# Designing a minibinder against a YhbY family protein

The target, a putative RNA-binding protein of the YhbY family from Rhodocyclaceae: MLDITSEQRRALRARAHGLNPVVSIAQNGLSESVMREIARSLDSHELIKIRVYNDLREEREAYLKAICDQLDAAPVQHIGKLLVVWRPATEETAPTKARPAARRARAEPRRSKRSFQN

The starting minibinder, 74 residues long: SAAETIAEVFRKNGVDEDMIEEVYDFELEVRKGQYGEPGLTNGEIMLKWLKSDYPDVYEILKNNPEKAKEIAQQ

Folding the sequences together gives this model.
């Protein structure tokens, strides 16, 4: 489970207001295929809203915990039958240096042609 | 709005501001049509949600029946 500060959580809740749900958890519950769909959605959007078709708050809370534990996501909000989760893009902890610098243009080769005879 | 009436009562009764913020967040989802039920006003939907998900703070509204009626009409 990804830990975030209260300040981060508040900012993420504010961002989530405009989101529509992109994944649903139906009566079959939190299956492996649903979990994979959630993981893909987090890879694409980082912050997602999930619709849950379960009337029991405690069961919806268990889904939120399972999602965040398994996917290393942060629980942002549980509002009614919606869950909001966040996982920043899976960039490695340290950026891997590709090359020290994309080579800028090298020193120019010698001036091309200077003298042609006609 | 129903969230404003709920927030008024909750603040007078010392309910945490995080809970009040969630009440406003839920109203936004109700207004988007996420929780529509036949024959219920938006306020009635919000009361059902509080009764189901937050029974402790819902009791505050039960102890304020005039405000609960006002909420249900919105």
């Amino acid at each position: 489970m990804l830990d975030i500060t209260s300040e981060q959580r508040r900012a993420l809740r504010a961002r989530a207001h405009g989101l529509n749900p992109v994944v649903s958890i139906a009566q079959n519950g939190l299956s492996e295929s649903v979990m994979r769909e959630i993981a893909r959605s987090l890879d694409s959007h980082e912050l997602i809203k999930i619709r849950v078709y379960n009337d029991l708050r405690e069961e919806r809370e268990a889904y939120l915990k399972a999602i965040c534990d398994q996917l290393d996501a942060a629980p942002v909000q549980h509002i009614g039958k919606l869950l909001v989760v966040w996982r920043p893009a899976t960039e490695e902890t340290a950026p891997t240096k590709a090359r020290p610098a994309a080579r800028r243009a090298r020193a120019e080769p010698r001036r091309s042609k200077r003298s042609f005879q006609n | 709005s129903a969230a404003e009436t709920i927030a008024e009562v909750f603040r007078k009764n010392g309910v945490d501001e995080d809970m009040i913020e969630e009440v406003y967040d839920f109203e936004l989802e109700v207004r988007k049509g996420q929780y529509g039920e036949p024959g219920l006003t938006n306020g009635e939907i919000m009361l059902k949600w509080l009764k189901s998900d937050y029974p402790d703070v819902y009791e505050i509204l039960k102890n304020n029946p005039e405000k609960a009626k006002e909420i249900a009409q919105q």

The site on the target combines hydrophobic I79 and L82 with polar H17 and Q77 and several basic residues, including R13, K49, R51, R57 and R60. The binder meets it with helix 2, helix 3 and the loop after each. All structures and binding changes here are computed predictions, not laboratory measurements.

Each round mutates the running best, which is replaced only when a variant does better. Residues belong to the binder unless identified as the target's.

## Helix 2 and its neighbours

Round 1 tries E29D/W49Y/S52K/Y54D. E29 forms a salt bridge with target K49 and rests on target L82, Y54 hydrogen-bonds to target R57, and W49 and S52 only graze the surface. Predicted affinity falls sharply, and no reliable binding pose remains. Shortening the acid or losing the tyrosine ring could be responsible, but the effects cannot be separated.

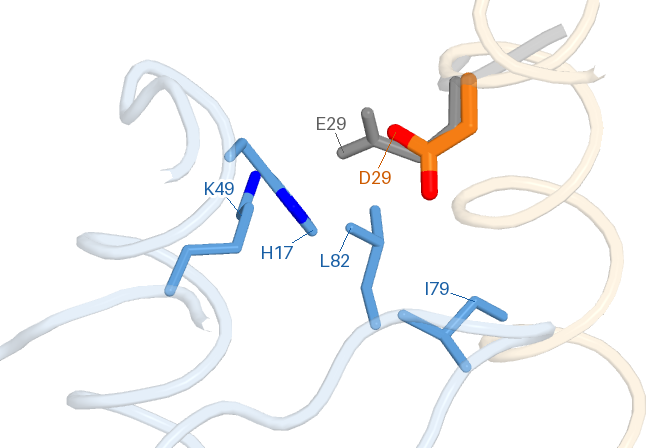
E29D laid onto the earlier pose near target H17, K49, I79 and L82, with the old side chain gray, the new one orange and target residues blue. Each close-up shows one of several predicted models, with close polar atoms joined by dashes; the description keeps to bonds found in a majority of the models.

Round 2 pairs D18E/F26R. D18 has no lasting contact, while F26 lies against target I79 and G80. The modelled interface deteriorates badly, leaving the binder's placement uncertain. A charged arginine is probably a poor substitute for a ring on this nonpolar patch.

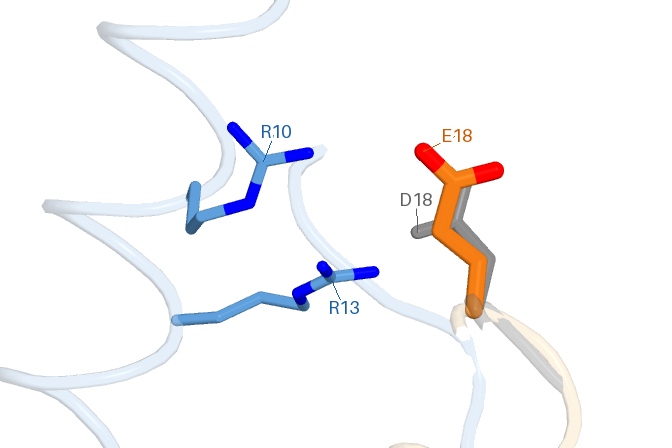
D18E overlaid on the earlier pose, with target R10 and R13.

Round 3 makes one mutation, D25N, at an aspartate that hydrogen-bonds to target Q77. Predicted affinity falls steeply, with no dependable pose. Asparagine has nearly the same shape, so the likely cost in this design is losing the negative charge or replacing a hydrogen-bond acceptor with a donor.

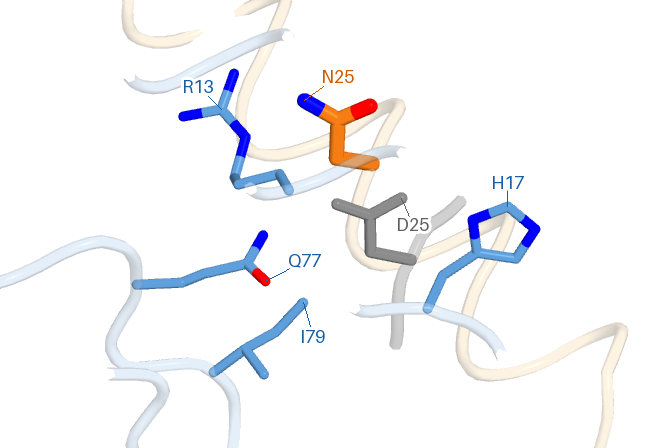
D25N beside target R13, H17, Q77 and I79.

In round 4, F26W/Y35S changes the ring on target I79 and G80, and a loop tyrosine that touches target L82 and hydrogen-bonds to the backbone of target I79 and K81. Predicted affinity is essentially unchanged, so the starting design stays. W26 extends across target I79 to L82, the S35 backbone bonds to target R51, and Q34, W49 and S52 gain contacts. These additions may offset the missing tyrosine.

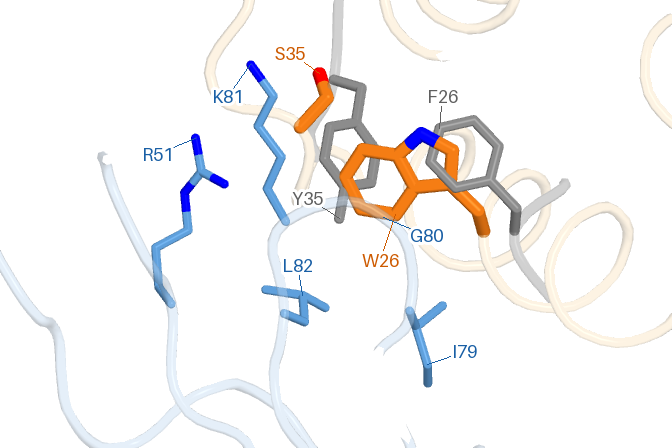
F26W/Y35S with target R51 and I79 to L82.

Round 5 applies E22Y/D25G/E29G/Y35L. The original residues contact, respectively, the target's I79, Q77, K49 and backbone around K81. The modelled interface deteriorates severely, and the binder finds no convincing position. Three acids disappear opposite a basic site, and two glycines may also loosen the helix.

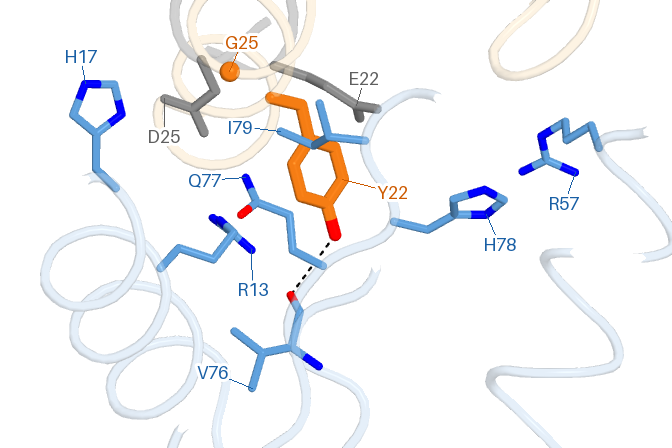
E22Y/D25G among target residues including R13, H17, Q77 and I79.

Round 6 introduces D25E/K32L/G33E/A68L. D25 bonds to target Q77, and K32 bonds to the backbone of target H17 and L19 while sitting near the like charge of target K49. G33 and A68 make no regular contact. Predicted affinity rises, and this becomes the running best.

E25 now forms a salt bridge with target R13, L32 brushes target H17 and G18, and E33 and L68 remain unengaged. Y35 gains packing on target G80, though Q34 loses its bond to target R51 and D53 its bridge to target R57. The new charge pair and relief of lysine repulsion are both plausible contributors, but neither is tested alone here.

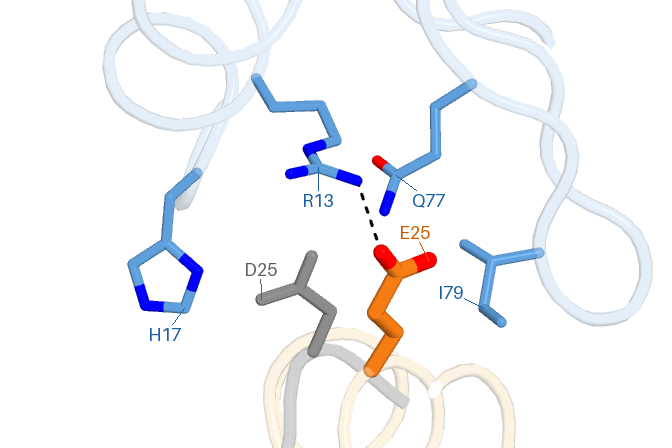
D25E alongside target R13, H17, Q77 and I79.

## Around target R13 and H17

Round 7 tests E22D/E25K/L28I/L32V. E22 rests on target I79, E25 pairs with target R13, and L28 and, more lightly, L32 touch target H17. Predicted affinity falls. D22 and I28 keep their packing and Q34 gains some, but V32 loses touch and K25 puts a positive charge beside target R13. Repulsion is a likely cost, although the pose survives without an acid at 25.

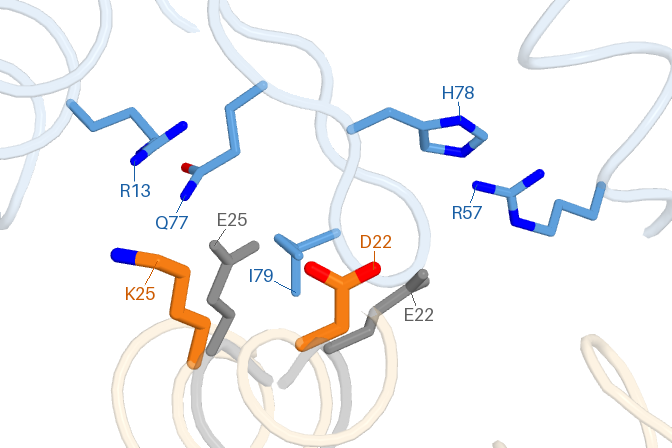
E25K/E22D with target R13, R57 and Q77 to I79.

Round 8 brings E25Y/F26W/V30A/E33D, replacing the partner of target R13, the ring on target I79 and two residues without stable contacts. The modelled interface deteriorates greatly, and no trustworthy pose emerges. Since W26 is tolerated in round 4, suspicion leans toward E25Y, though the accompanying mutations differ.

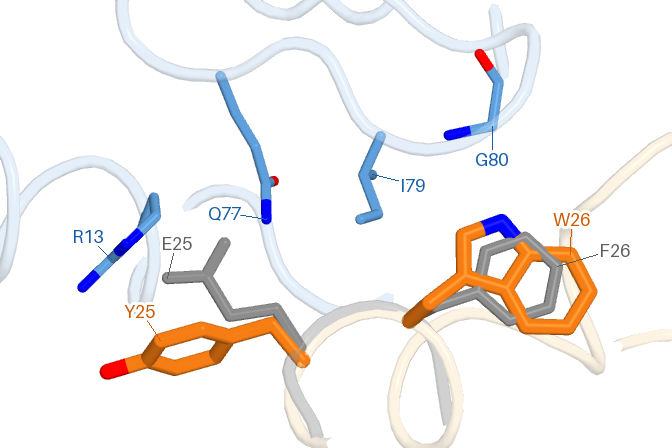
E25Y/F26W superimposed on the earlier pose, near target R13, Q77, I79 and G80.

Round 9 enlarges the leucine lying against target H17 with L28F. Predicted affinity falls. F28 still meets that histidine, so the contacts do not explain the loss; the rigid ring may simply fit less well.

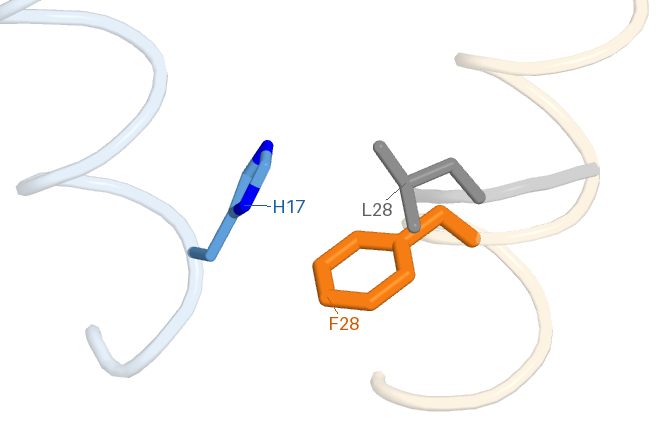
L28F next to target H17.

## From target I79 across to R57 and R60

Round 10 combines E22L/L32R/Y35T/Y54M. E22 touches target I79, L32 skims target H17, Y35 covers target G80 and K81, and Y54 bonds to target R57. Predicted affinity falls a long way, and the binder cannot be placed with confidence. Losing both tyrosines may matter, as may restoring a positive charge at 32.

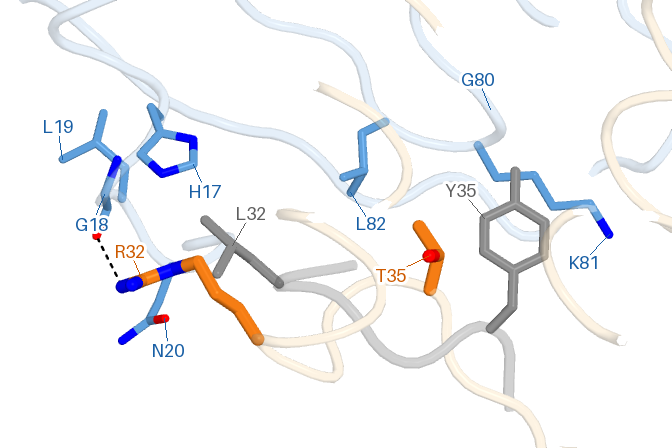
Y35T/L32R with target H17 to N20 and G80 to L82.

Round 11, E22Q/D53T, neutralizes two acids. E22 sits on target I79, while D53 lies against target R57 and forms a salt bridge with target R60. The modelled interface deteriorates sharply, with no settled pose. Threonine cannot replace that bridge, and less negative charge probably suits this basic surface poorly, but either mutation could be responsible.

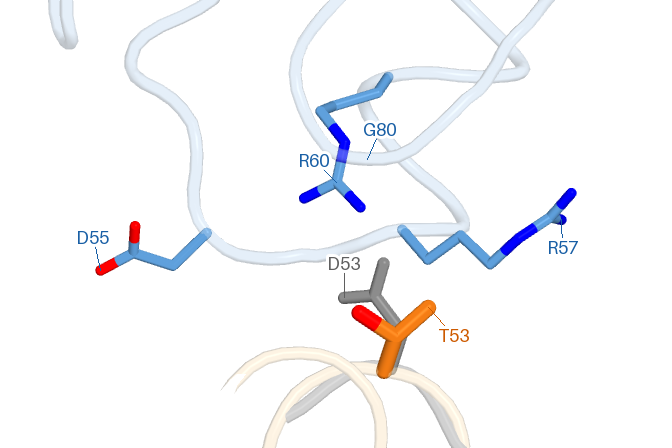
D53T placed on the earlier pose, with target D55, R57, R60 and G80.

## The side chains facing target H17

Round 12 uses L28H/L32T to make two leucines polar, one resting on target H17 and one just reaching target H17 and G18. Predicted affinity falls heavily. H28 stays against the histidine, while T32 has no persistent contact. Reduced hydrophobic cover is a possible cause.

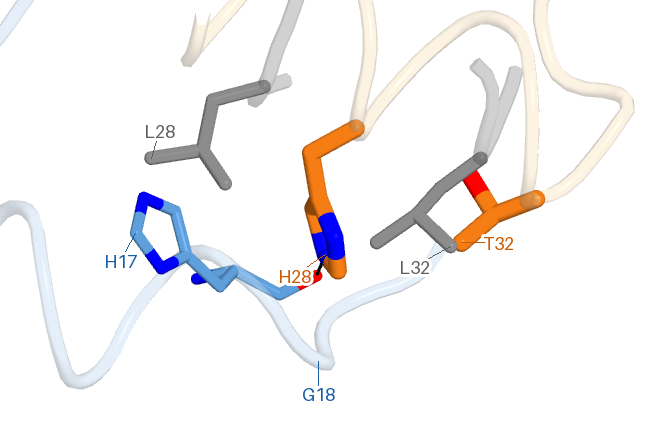
L28H/L32T beside target H17 and G18.

Round 13 changes the same leucines near target H17 with L28H/L32H. The modelled interface deteriorates, though less than in round 12. H28 again touches target H17, and H32 settles against target G18. The two variants differ only at 32, suggesting that histidine's longer reach helps, or that branched threonine suits the helix poorly.

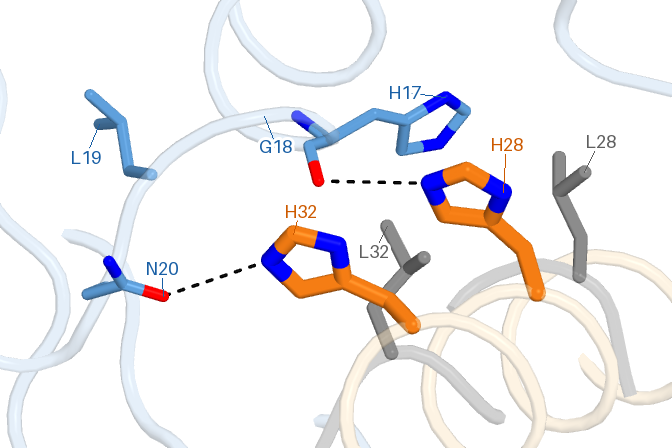
L32H/L28H with target H17 to N20.

Round 14 offers target H17 an acid in place of its leucine neighbour, through L28E. Predicted affinity falls, even though E28 keeps the packing and adds a hydrogen bond to that histidine. The bond may not repay the cost of stripping water from a carboxylate.

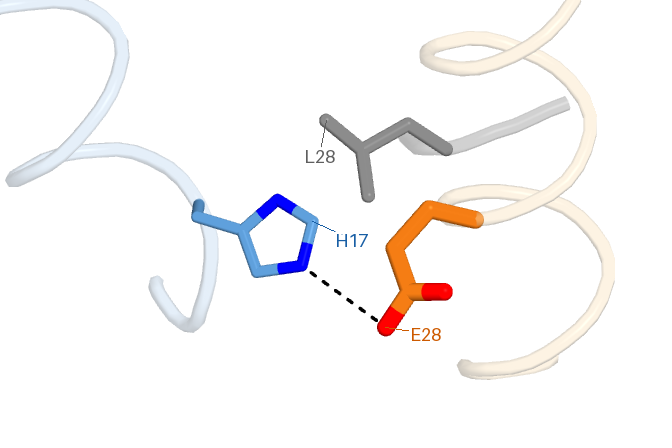
L28E facing target H17.

## Opposite the target's arginines

Round 15 makes E25A/K48E, changing the acid paired with target R13 and a lysine with no regular partner. The modelled interface deteriorates drastically. A25 scarcely reaches target Q77 and I79, E48 stays unengaged, and E22 slips off target I79, although D53 regains its bridge to target R57. Losing both reach and charge at 25 is the likelier explanation.

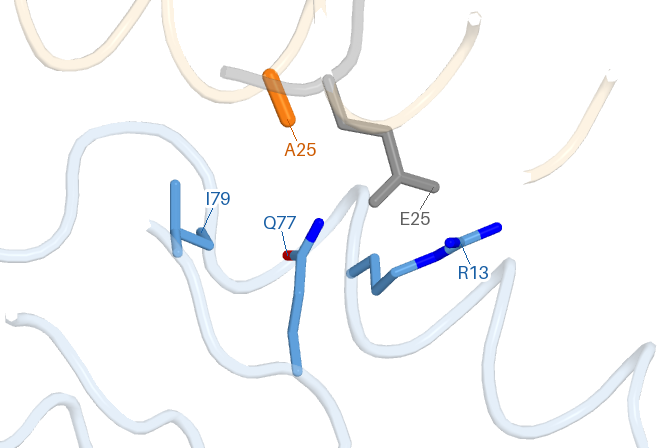
E25A near target R13, Q77 and I79.

Round 16 tries M19F/R31E at two helix 2 positions that have no consistent contact with the target. The modelled interface improves, and both mutations join the running best. E31 forms a salt bridge with target R51 and touches target L82, while F19 remains out of contact. E25 adds packing on target I79, and Q34 gains hydrogen bonds to target V52 and K81. Reversing the charge near an arginine is an appealing explanation, but F19 could contribute through the binder's own fold.

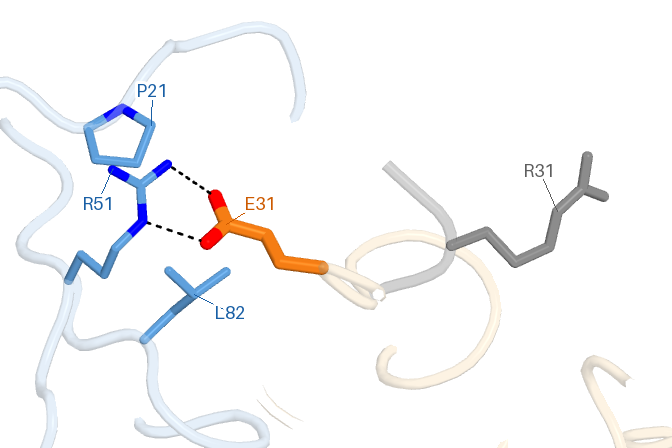
R31E with target P21, R51 and L82, the old binder laid onto the new pose.

In round 17, Y54H replaces the tyrosine that both lies against and hydrogen-bonds to target R57. Predicted affinity falls sharply. H54 retains the packing but loses the bond, and contacts shift at E25 and E29. Histidine is probably too short to stand in for the tyrosine hydroxyl.

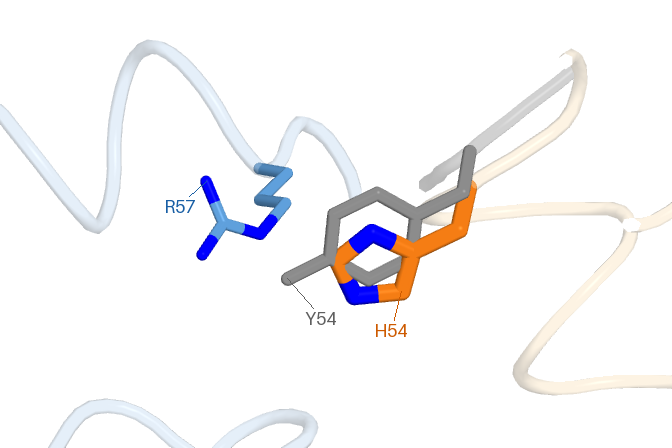
Y54H beside target R57.

Round 18 applies E25D, shortening an acid that pairs with target R13, bonds to target Q77 and touches target I79. Predicted affinity rises, making this the running best. D25 keeps all three interactions. Elsewhere, L32 reaches target P21 and bonds through its backbone to target R51, E29 shifts its packing to target L82, and E31 loses its salt bridge. The shorter acid may let the helix seat differently. This reversal also cautions against crediting D25E for round 6.

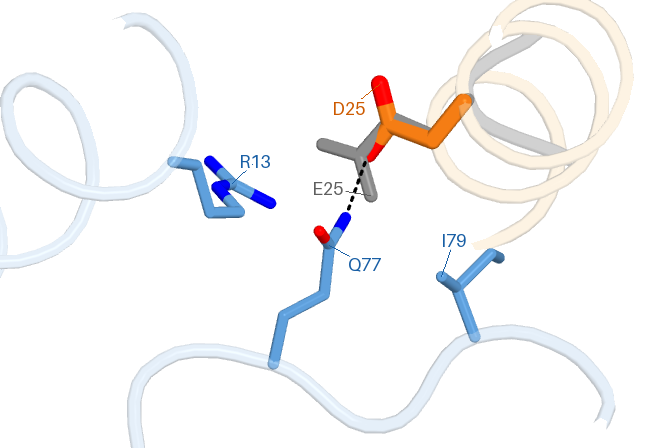
E25D with target R13, Q77 and I79.

## The whole interface

The overall best design comes from round 18: SAAETIAEVFRKNGVDEDFIEEVYDFELEVELEQYGEPGLTNGEIMLKWLKSDYPDVYEILKNNPEKLKEIAQQ

It carries M19F/R31E/K32L/G33E/A68L, with position 25 back at aspartate. Its predicted affinity is far above that of the start, and its interface is confidently modelled.

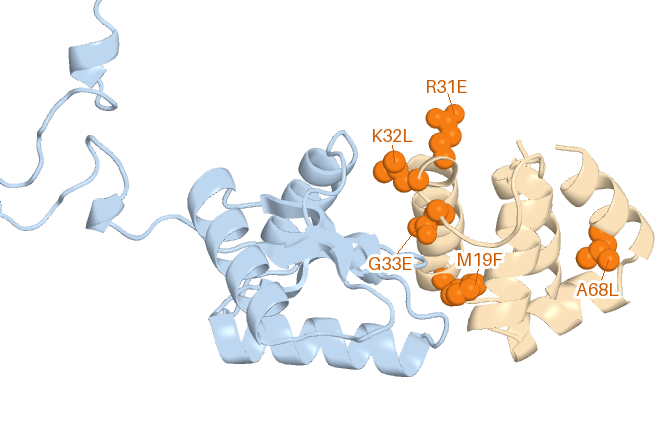
The whole final complex, with the target pale blue, the binder pale orange and side chains that differ from the start as orange spheres.

The predictions favor a binder that meets this target's positive charges with well-placed acids: E21 and D25 at target R13, E29 at target K49, and D53 at target R60. In the final setting, aspartate is preferred to glutamate at 25.

Between these charges, they favor nonpolar side chains: an aromatic ring at 26 over target I79 and G80, leucine at 28 against target H17, and leucine at 32 by target P21 and L82. The loop from E33 to Y35 adds packing and hydrogen bonds around target G80 and K81, while tyrosine at 54 supplies both to target R57.

Single mutations give the clearest evidence on what to avoid: asparagine at 25, phenylalanine or glutamate at 28, and histidine at 54. The combined mutations also argue, less directly, against adding positive charge to the binding face of helix 2 or removing several interface acids at once.